# Side-chain swaps in a minibinder against a DUF192 domain-containing protein

The target was a DUF192 domain-containing protein from a Verrucomicrobiota bacterium, with the sequence: MISVFRKDGLPLVHNVEWGSGSWRRARGLIGAASLSTDHGLVLVPCRAIHTWFMRFSLDIIFFSHEGRVVRMAARVKPFRMVWGGWLAWGVMEMQSGWFPWAHLKEGDQLIFKSKEGKSC

The starting design was a 93-residue minibinder: DEFNNPSEEEEDILEEINEDFYDYLRKNGLDINTITKEQLFEVAQEMAKKVKTKKRAKLLVIFFAVLFGILFGFPPREMAKIFRKEFKDVILN

The two are predicted to dock like this:
């Protein structure tokens, strides 16, 4: 599990699964009836996602290899495709309805930390 | 092209099909994480029997073609051909 912060230390999401590999990127959150608040899935490398077979709307944040926000998309319905852009390297997906969008904009630097004890 | 650009109306119909699909799985004790190819094909056949319009039938074919591609690695174009042939009499007649 990973926690995600803005560079200035503002916490954004505390329970993020870090996903890699081609099958994880293809499957994403397929089958899940919901995803809890304060939970997310990061997919890397990833410049585009689809929401086919999803059972809820997604809030989506694409970020560069350095962790800078390059595209944000809120309330993406199932059966859509979203392109993150040429600078996108990864994406974070969350169930819509709780993410504090007012605290994030394109260009903001994200910080990814392992849960508990290893970072300072 | 089948996956890339459904219209907004088509996307809404796919959402309805998706809800029906998961409801069918739940009612029949099936789990998308363990479902077999044979079980999924039977689900597709059963859902095709309830389709009443050509537009919904087209989207049902696409729905299952893509799903087989994601879950089992089959080429979606070939799966779509199979579903169109298999469901022809149910959908068109």
């Amino acid at each position: 599990m990973i926690s995600v912060f803005r560079k200035d230390g503002l916490p954004l999401v505390h329970n993020v699964e870090w996903g890699s590999g081609s099958w994880r990127r293809a499957r994403g959150l397929i089958g899940a009836a919901s995803l809890s608040t304060d939970h997310g899935l990061v997919l890397v490398p990833c410049r585009a996602i689809h929401t086919w077979f999803m059972r809820f709307s997604l809030d989506i944040i694409f970020f560069s290899h350095e962790g800078r926000v390059v595209r944000m998309a809120a309330r993406v319905k199932p059966f859509r495709m979203v392109w993150g852009g040429w600078l996108a390297w990864g994406v974070m997906e969350m169930q819509s309805g709780w993410f504090p969008w007012a605290h994030l904009k394109e260009g903001d630097q994200l910080i990814f930390k392992s849960k508990e004890g290893k970072s300072c | 092209d089948e996956f890339n650009n459904p219209s907004e109306e088509e996307e809404d119909i796919l959402e309805e099909i998706n809800e029906d699909f998961y409801d069918y799985l739940r009612k029949n004790g099936l789990d998308i994480n363990t479902i077999t190819k044979e079980q999924l094909f039977e689900v597709a056949q059963e859902m095709a029997k309830k389709v009443k319009t050509k537009k919904r039938a087209k989207l049902l074919v696409i729905f299952f073609a893509v799903l087989f591609g994601i879950l089992f690695g089959f080429p979606p174009r070939e799966m779509a051909k199979i579903f169109r042939k298999e469901f022809k009499d149910v959908i068109l007649n």

The site consisted largely of target loops, which presented the aromatic residues Trp52, Phe53 and Phe79. Around them lay Pro78, Arg80, Ile30, Gly31, Met54 and Arg55 in loops, His50 in a strand and Arg27 in a helix. The binder approached with helices 1 and 3, and with Asn33 in a loop.

All structures were modelled, and every statement about binding is a prediction drawn from those models rather than a measurement. Each design was compared with its parent, the best design up to that point.

## F63H and L67Y

Swapping F63H and L67Y into helix 3 made predicted binding far weaker. In the parent, binder Phe63 lay against target Phe53 and Phe79, and Leu67 against Phe53. The variant could not be placed with confidence. Both swaps brought polar groups to a nonpolar patch, a plausible cost, though their effects could not be separated.

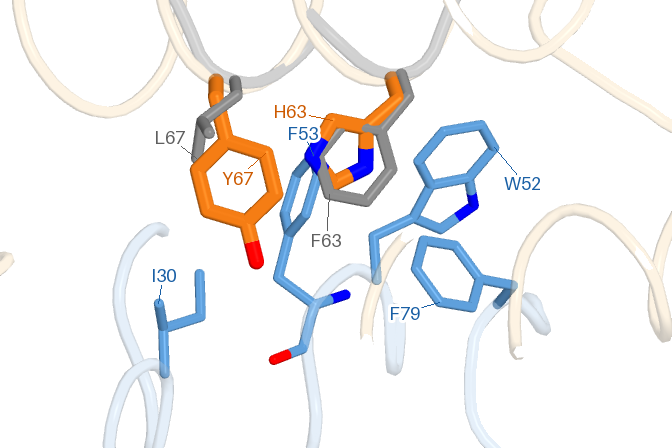
F63H and L67Y on the parent's pose near target Trp52, Phe53 and Phe79, with old side chains gray, new ones orange and target residues blue. Each close-up shows one of several predicted models, with close polar atoms joined by dashes; a bond that most other predictions lack is treated as absent in the text.

## L14F, E15I, N18Y and N33Q

The design combining L14F, E15I, N18Y and N33Q ranked far lower. Binder Leu14 had touched target Trp52 and Phe79, and Glu15 had formed a salt bridge with Arg80. Binder Asn18 had hydrogen-bonded to the target's Met54 backbone, and Asn33 to Arg27. No reliable pose emerged. Larger rings may have crowded helix 1, or the polar contacts may have been disrupted.

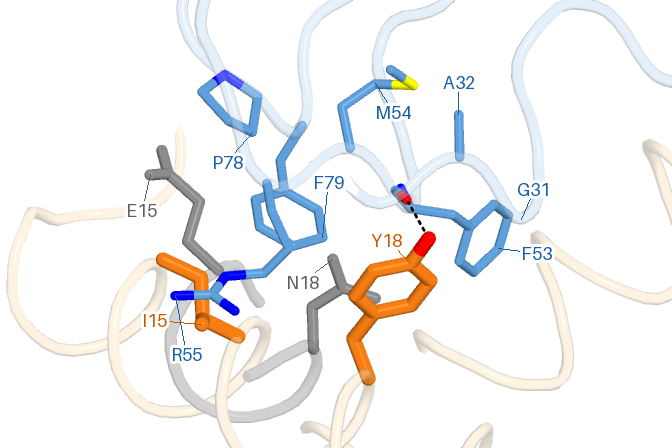
N18Y and E15I beside target Phe53, Met54, Pro78 and Phe79.

## F63Y

With F63Y alone, the modelled interaction got weaker. The swap added only a hydroxyl to the binder ring that met target Phe53 and Phe79, yet the pose became uncertain. A hydroxyl needs room and a hydrogen-bond partner, and this aromatic patch may have accommodated it poorly.

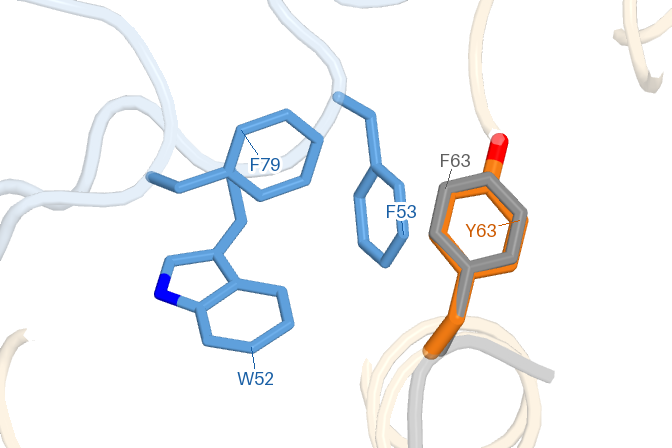
F63Y with target Trp52, Phe53 and Phe79.

## F3M, I62V, F63W and L71N

Predicted affinity fell with F3M, I62V, F63W and L71N. Binder position 3 stayed free of lasting target contact, Val62 still met target Trp52, and Trp63 still met Phe53 and Phe79. Binder Asn71 hydrogen-bonded to target Arg27, which leucine had only grazed, while Glu15 lost touch with target Pro78. The larger ring may have shifted the fit, but the contacts gave no clear cause.

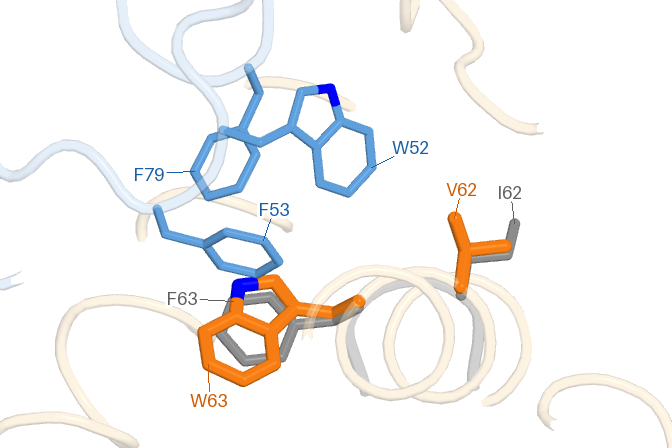
F63W and I62V next to target Trp52, Phe53 and Phe79.

## E11Y and I32V

E11Y and I32V together made predicted binding stronger. In helix 1, binder Glu11 had formed a salt bridge with target Arg80; Tyr11 gave that up but lay against both Arg80 and Phe79. Binder Val32 settled onto target Ile30, which isoleucine had hardly reached. An aromatic ring can pack with both arginine and phenylalanine, perhaps outweighing an exposed salt bridge, although either swap could have supplied the gain. Both were carried forward.

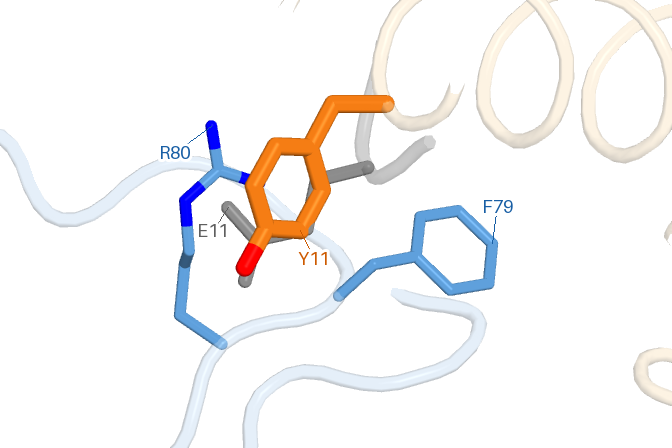
E11Y beside target Phe79 and Arg80.

## Y11F, E15R, N18Q and I70T

The modelled interface deteriorated under Y11F, E15R, N18Q and I70T. Binder Phe11 traded target Arg80 for Pro78, and Arg15 scarcely reached Phe79. Binder Gln18 added a hydrogen bond to the target's Phe53 backbone, while Thr70 bonded to His50 but left Ile30. Elsewhere, binder Glu19 gained a salt bridge with target Arg55, and Asn33 lost its bond to Arg27. The new polar contacts apparently did not repay what was lost.

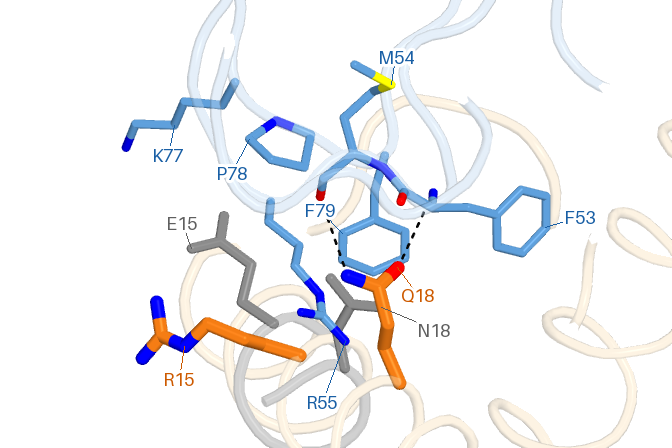
N18Q and E15R near target Phe53, Met54, Pro78 and Phe79.

## P6F

The single swap P6F raised predicted affinity. Binder Pro6, in the loop before helix 1, had made no persistent contact, whereas Phe6 reached target Trp52. The gain most likely came from covering more of this large aromatic side chain, though removing proline may also have freed the loop. This design became the parent.

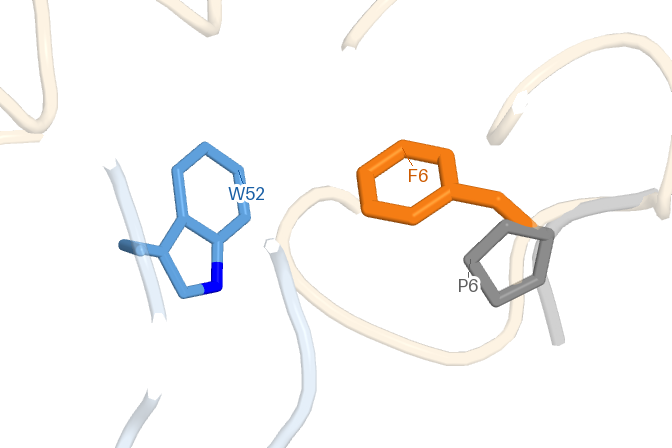
P6F with target Trp52.

## N18H, Y22W, V66F and I70W

Introducing N18H, Y22W, V66F and I70W made the modelled interaction much weaker. Binder Phe66 added contact with target His50, and Trp70 spread onto Arg24, Ala26, Ile30 and His50. However, binder His18 lost the hydrogen bond to the target's Met54 backbone, Trp22 lost those to Gly31 and Phe53, and Asn33 lost its bond to Ile30. Broader packing seemed a poor exchange for these backbone bonds, which depend on precise geometry.

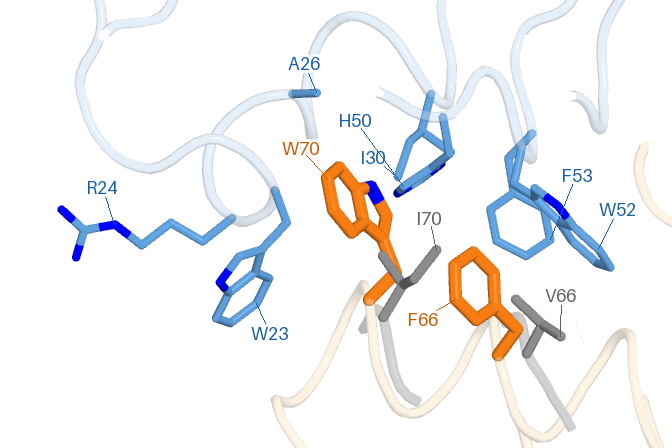
I70W and V66F among target Arg24, Ala26, Ile30, His50, Trp52 and Phe53.

## Y11R, E15A, F63Y and L67M

Predicted affinity dropped sharply with Y11R, E15A, F63Y and L67M. Binder Arg11 hydrogen-bonded to the target's Phe79 backbone but put a positive charge close to Arg80. Binder Ala15, Tyr63 and Met67 kept their predecessors' partners, and Glu8 and Asp12 gained salt bridges with target Arg80. Meanwhile, binder Tyr22 and Asn33 lost bonds to the target's Phe53 and Ile30 backbones, respectively. Charge repulsion may have contributed, as may F63Y, already unfavorable alone.

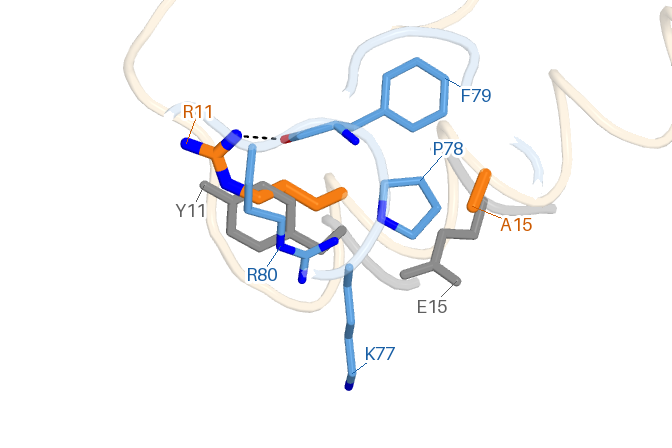
Y11R and E15A beside target Pro78, Phe79 and Arg80.

## F6N, Y11F, L14M and L71I

F6N, Y11F, L14M and L71I gave a design that ranked much lower. Binder Asn6 no longer held target Trp52, and Phe11 kept Arg80 but lost Phe79. Binder Met14 reached both Trp52 and Phe79 on the target, Ile71 only brushed Trp23 and Arg27, and Asn33 lost its bond to the Ile30 backbone. Losing the ring at position 6 probably explained part of the fall, given the earlier gain from P6F.

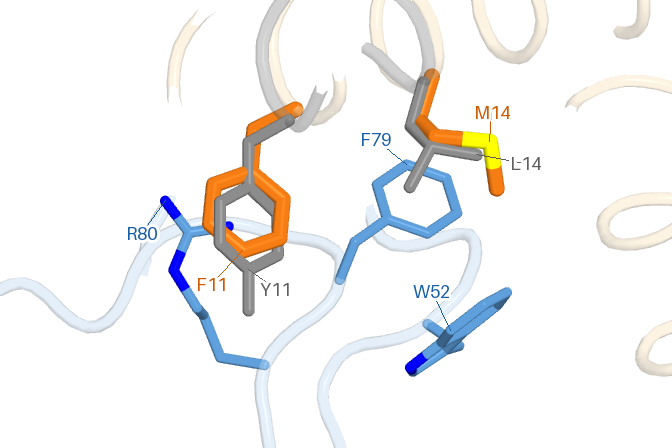
Y11F and L14M with target Trp52, Phe79 and Arg80.

## Y11E, E15T, L67R and L71Q

Predicted binding was far weaker after Y11E, E15T, L67R and L71Q. The parent's Tyr11 and Glu15 had rested on target Phe79, and its Leu67 on Phe53; the variant had no dependable pose. The starting design had tolerated Glu11, so the charged Arg67, facing an aromatic patch, was a likelier culprit, though it was not tested alone.

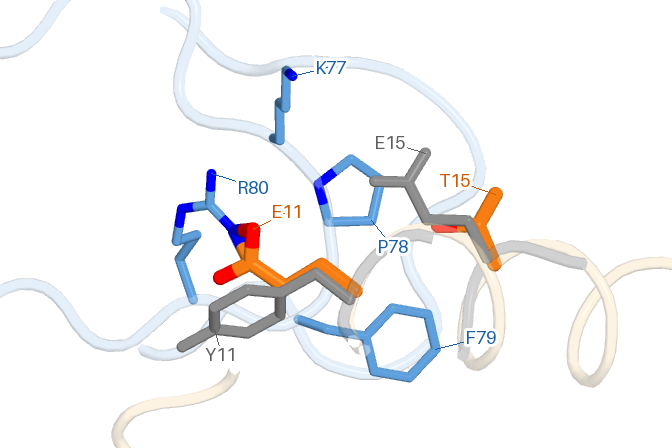
Y11E and E15T near target Pro78, Phe79 and Arg80.

## E15M

E15M left predicted binding essentially unchanged. In the parent, binder Glu15 touched target Phe79 but no longer bridged to Arg80. Methionine kept that contact and added Pro78, suggesting that neither the charge nor the extra packing mattered much here. The parent was retained.

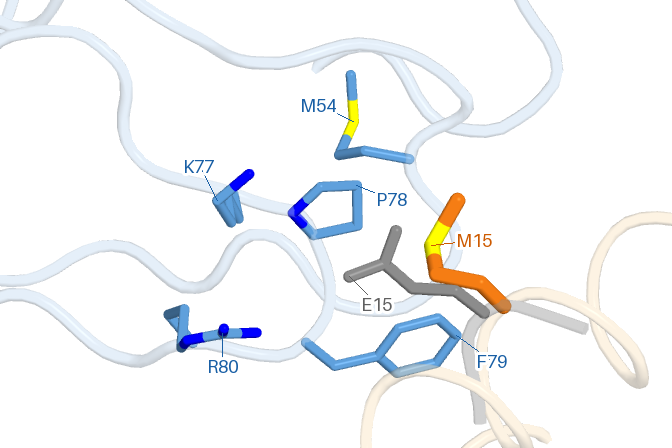
E15M beside target Pro78, Phe79 and Arg80.

## L14G

With L14G, the modelled interface deteriorated severely. Binder Leu14 had rested on target Phe79, and without it no convincing pose was found. Glycine removes the side chain and also destabilizes helices, so the loss could have reflected a packing gap, a less stable helix 1, or both.

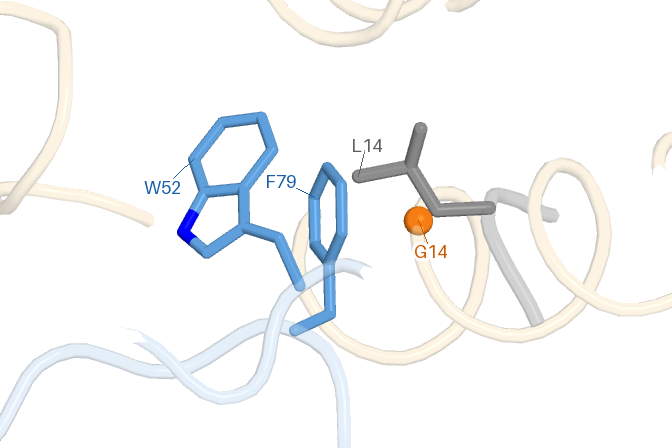
L14G with target Trp52 and Phe79.

## E15M, E19K, R26G and K81R

The combination of E15M, E19K, R26G and K81R ranked higher. Binder Met15 again reached target Pro78 as well as Phe79, while positions 19, 26 and 81 had no stable target contact before or after. Since E15M alone had been neutral, the other swaps presumably contributed, but the contacts did not show how. All four passed into the new parent.

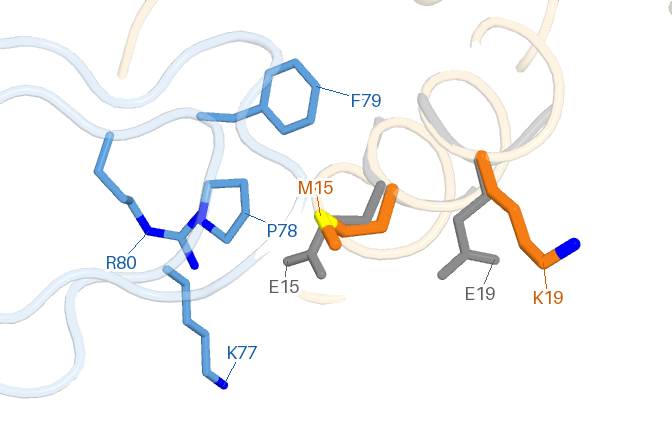
E15M and E19K, shown with target Pro78, Phe79 and Arg80.

## L40A, K58R, I70V and I91V

The modelled interface improved with L40A, K58R, I70V and I91V. Only binder position 70 touched the target, and the smaller valine kept isoleucine's contacts with His50 and Phe53. A slightly easier fit or an adjustment of the binder's fold was possible, but the contacts left the gain unexplained. These swaps were kept.

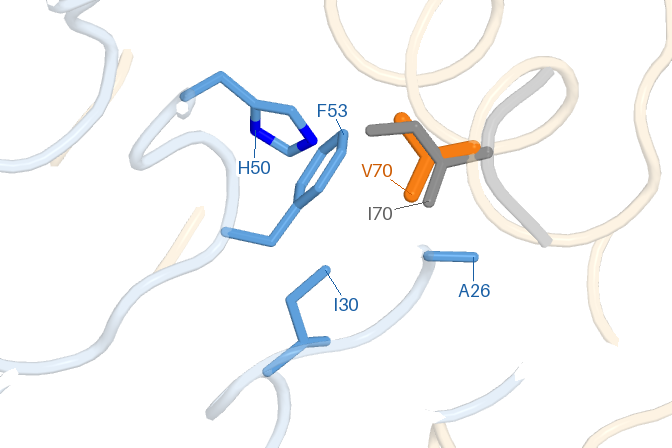
I70V near target Ile30, His50 and Phe53.

## Y22A

Y22A caused a large fall in predicted affinity. Binder Tyr22 had hydrogen-bonded to the backbones of target Gly31 and Phe53 while lying against Gly31 and Arg55. Alanine retained only a glancing contact with Arg55. Binder Asn33 also lost its bonds to target Arg27 and Ile30, and Leu71 its packing on Arg27, although Asn18 gained a bond to the Phe53 backbone. The tyrosine therefore appeared to anchor this whole side of the interface.

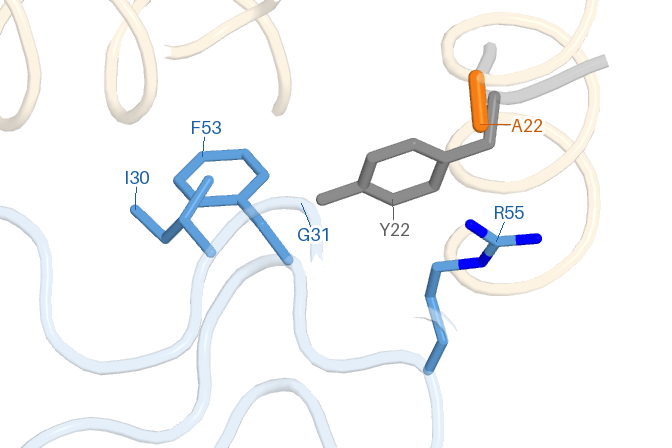
Y22A with target Ile30, Gly31, Phe53 and Arg55.

## Y11F, I62L, L67K and V70A

The modelled interaction became far weaker with Y11F, I62L, L67K and V70A. In the parent, binder Tyr11 had met target Phe79 and Arg80, Ile62 had met Trp52, and Leu67 and Val70 had covered Phe53. The variant's placement was uncertain. Putting a charge beside Phe53 while trimming its cover was a plausible cause, though no swap was isolated.

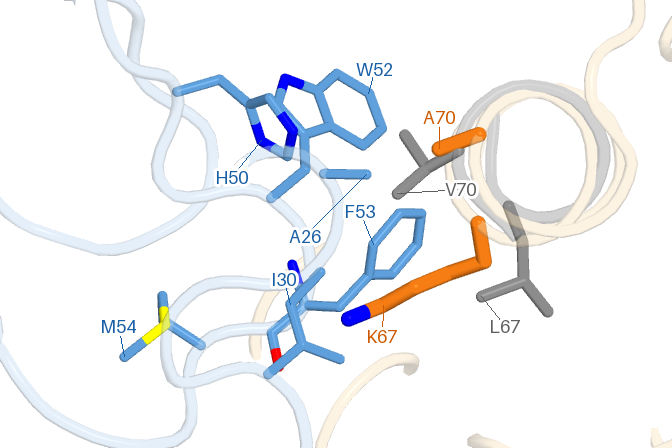
V70A and L67K on the parent's pose near target His50, Trp52 and Phe53.

## The resulting design

The best design overall carried P6F, E11Y, E15M, E19K, R26G, I32V, L40A, K58R, I70V, K81R and I91V. It ranked far higher than the starting design, and its interface was predicted with confidence.

Its sequence was: DEFNNFSEEEYDILMEINKDFYDYLGKNGLDVNTITKEQAFEVAQEMAKKVKTKKRARLLVIFFAVLFGVLFGFPPREMARIFRKEFKDVVLN

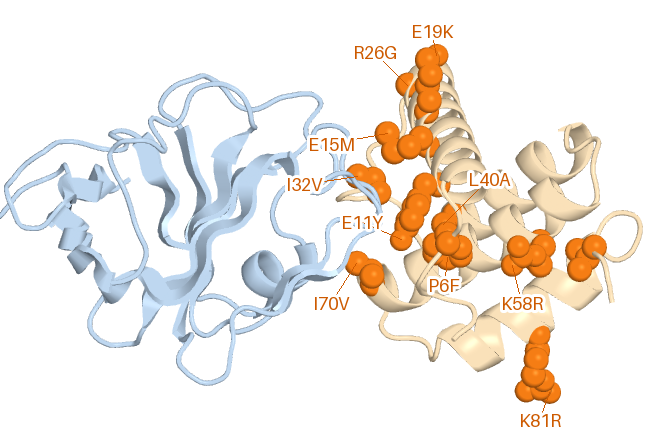
The final complex, with the target pale blue, the binder pale orange and side chains that differ from the start as orange spheres.

## What the target wants from a binder

The predictions favored nonpolar cover for the target's aromatic residues. Binder Phe6, Ile62 and Val66 covered Trp52; Phe63, Val66, Leu67 and Val70 covered Phe53; and Tyr11, Leu14, Met15 and Phe63 covered Phe79. Single swaps supported phenylalanine at 6 and 63 and leucine at 14, while position 15 accepted either glutamate or methionine. Tyrosine at 11, against target Arg80, and valine at 32, against Ile30, were favored as a pair.

The models also favored side chains that hydrogen-bonded to the target's loop backbone: binder Tyr22 to Gly31 and Phe53, Asn18 to Met54, and Asn33 to Ile30. The evidence was most direct for Tyr22.

The changes to avoid, by these predictions, were removing the side chain at 14, truncating 22 and adding a hydroxyl at 63. Combined swaps also argued, less directly, against polar or charged residues at 67, arginine at 11 and bulky rings at 18, 66 and 70. Extra contacts did not reliably strengthen predicted binding, particularly when backbone hydrogen bonds were lost in exchange.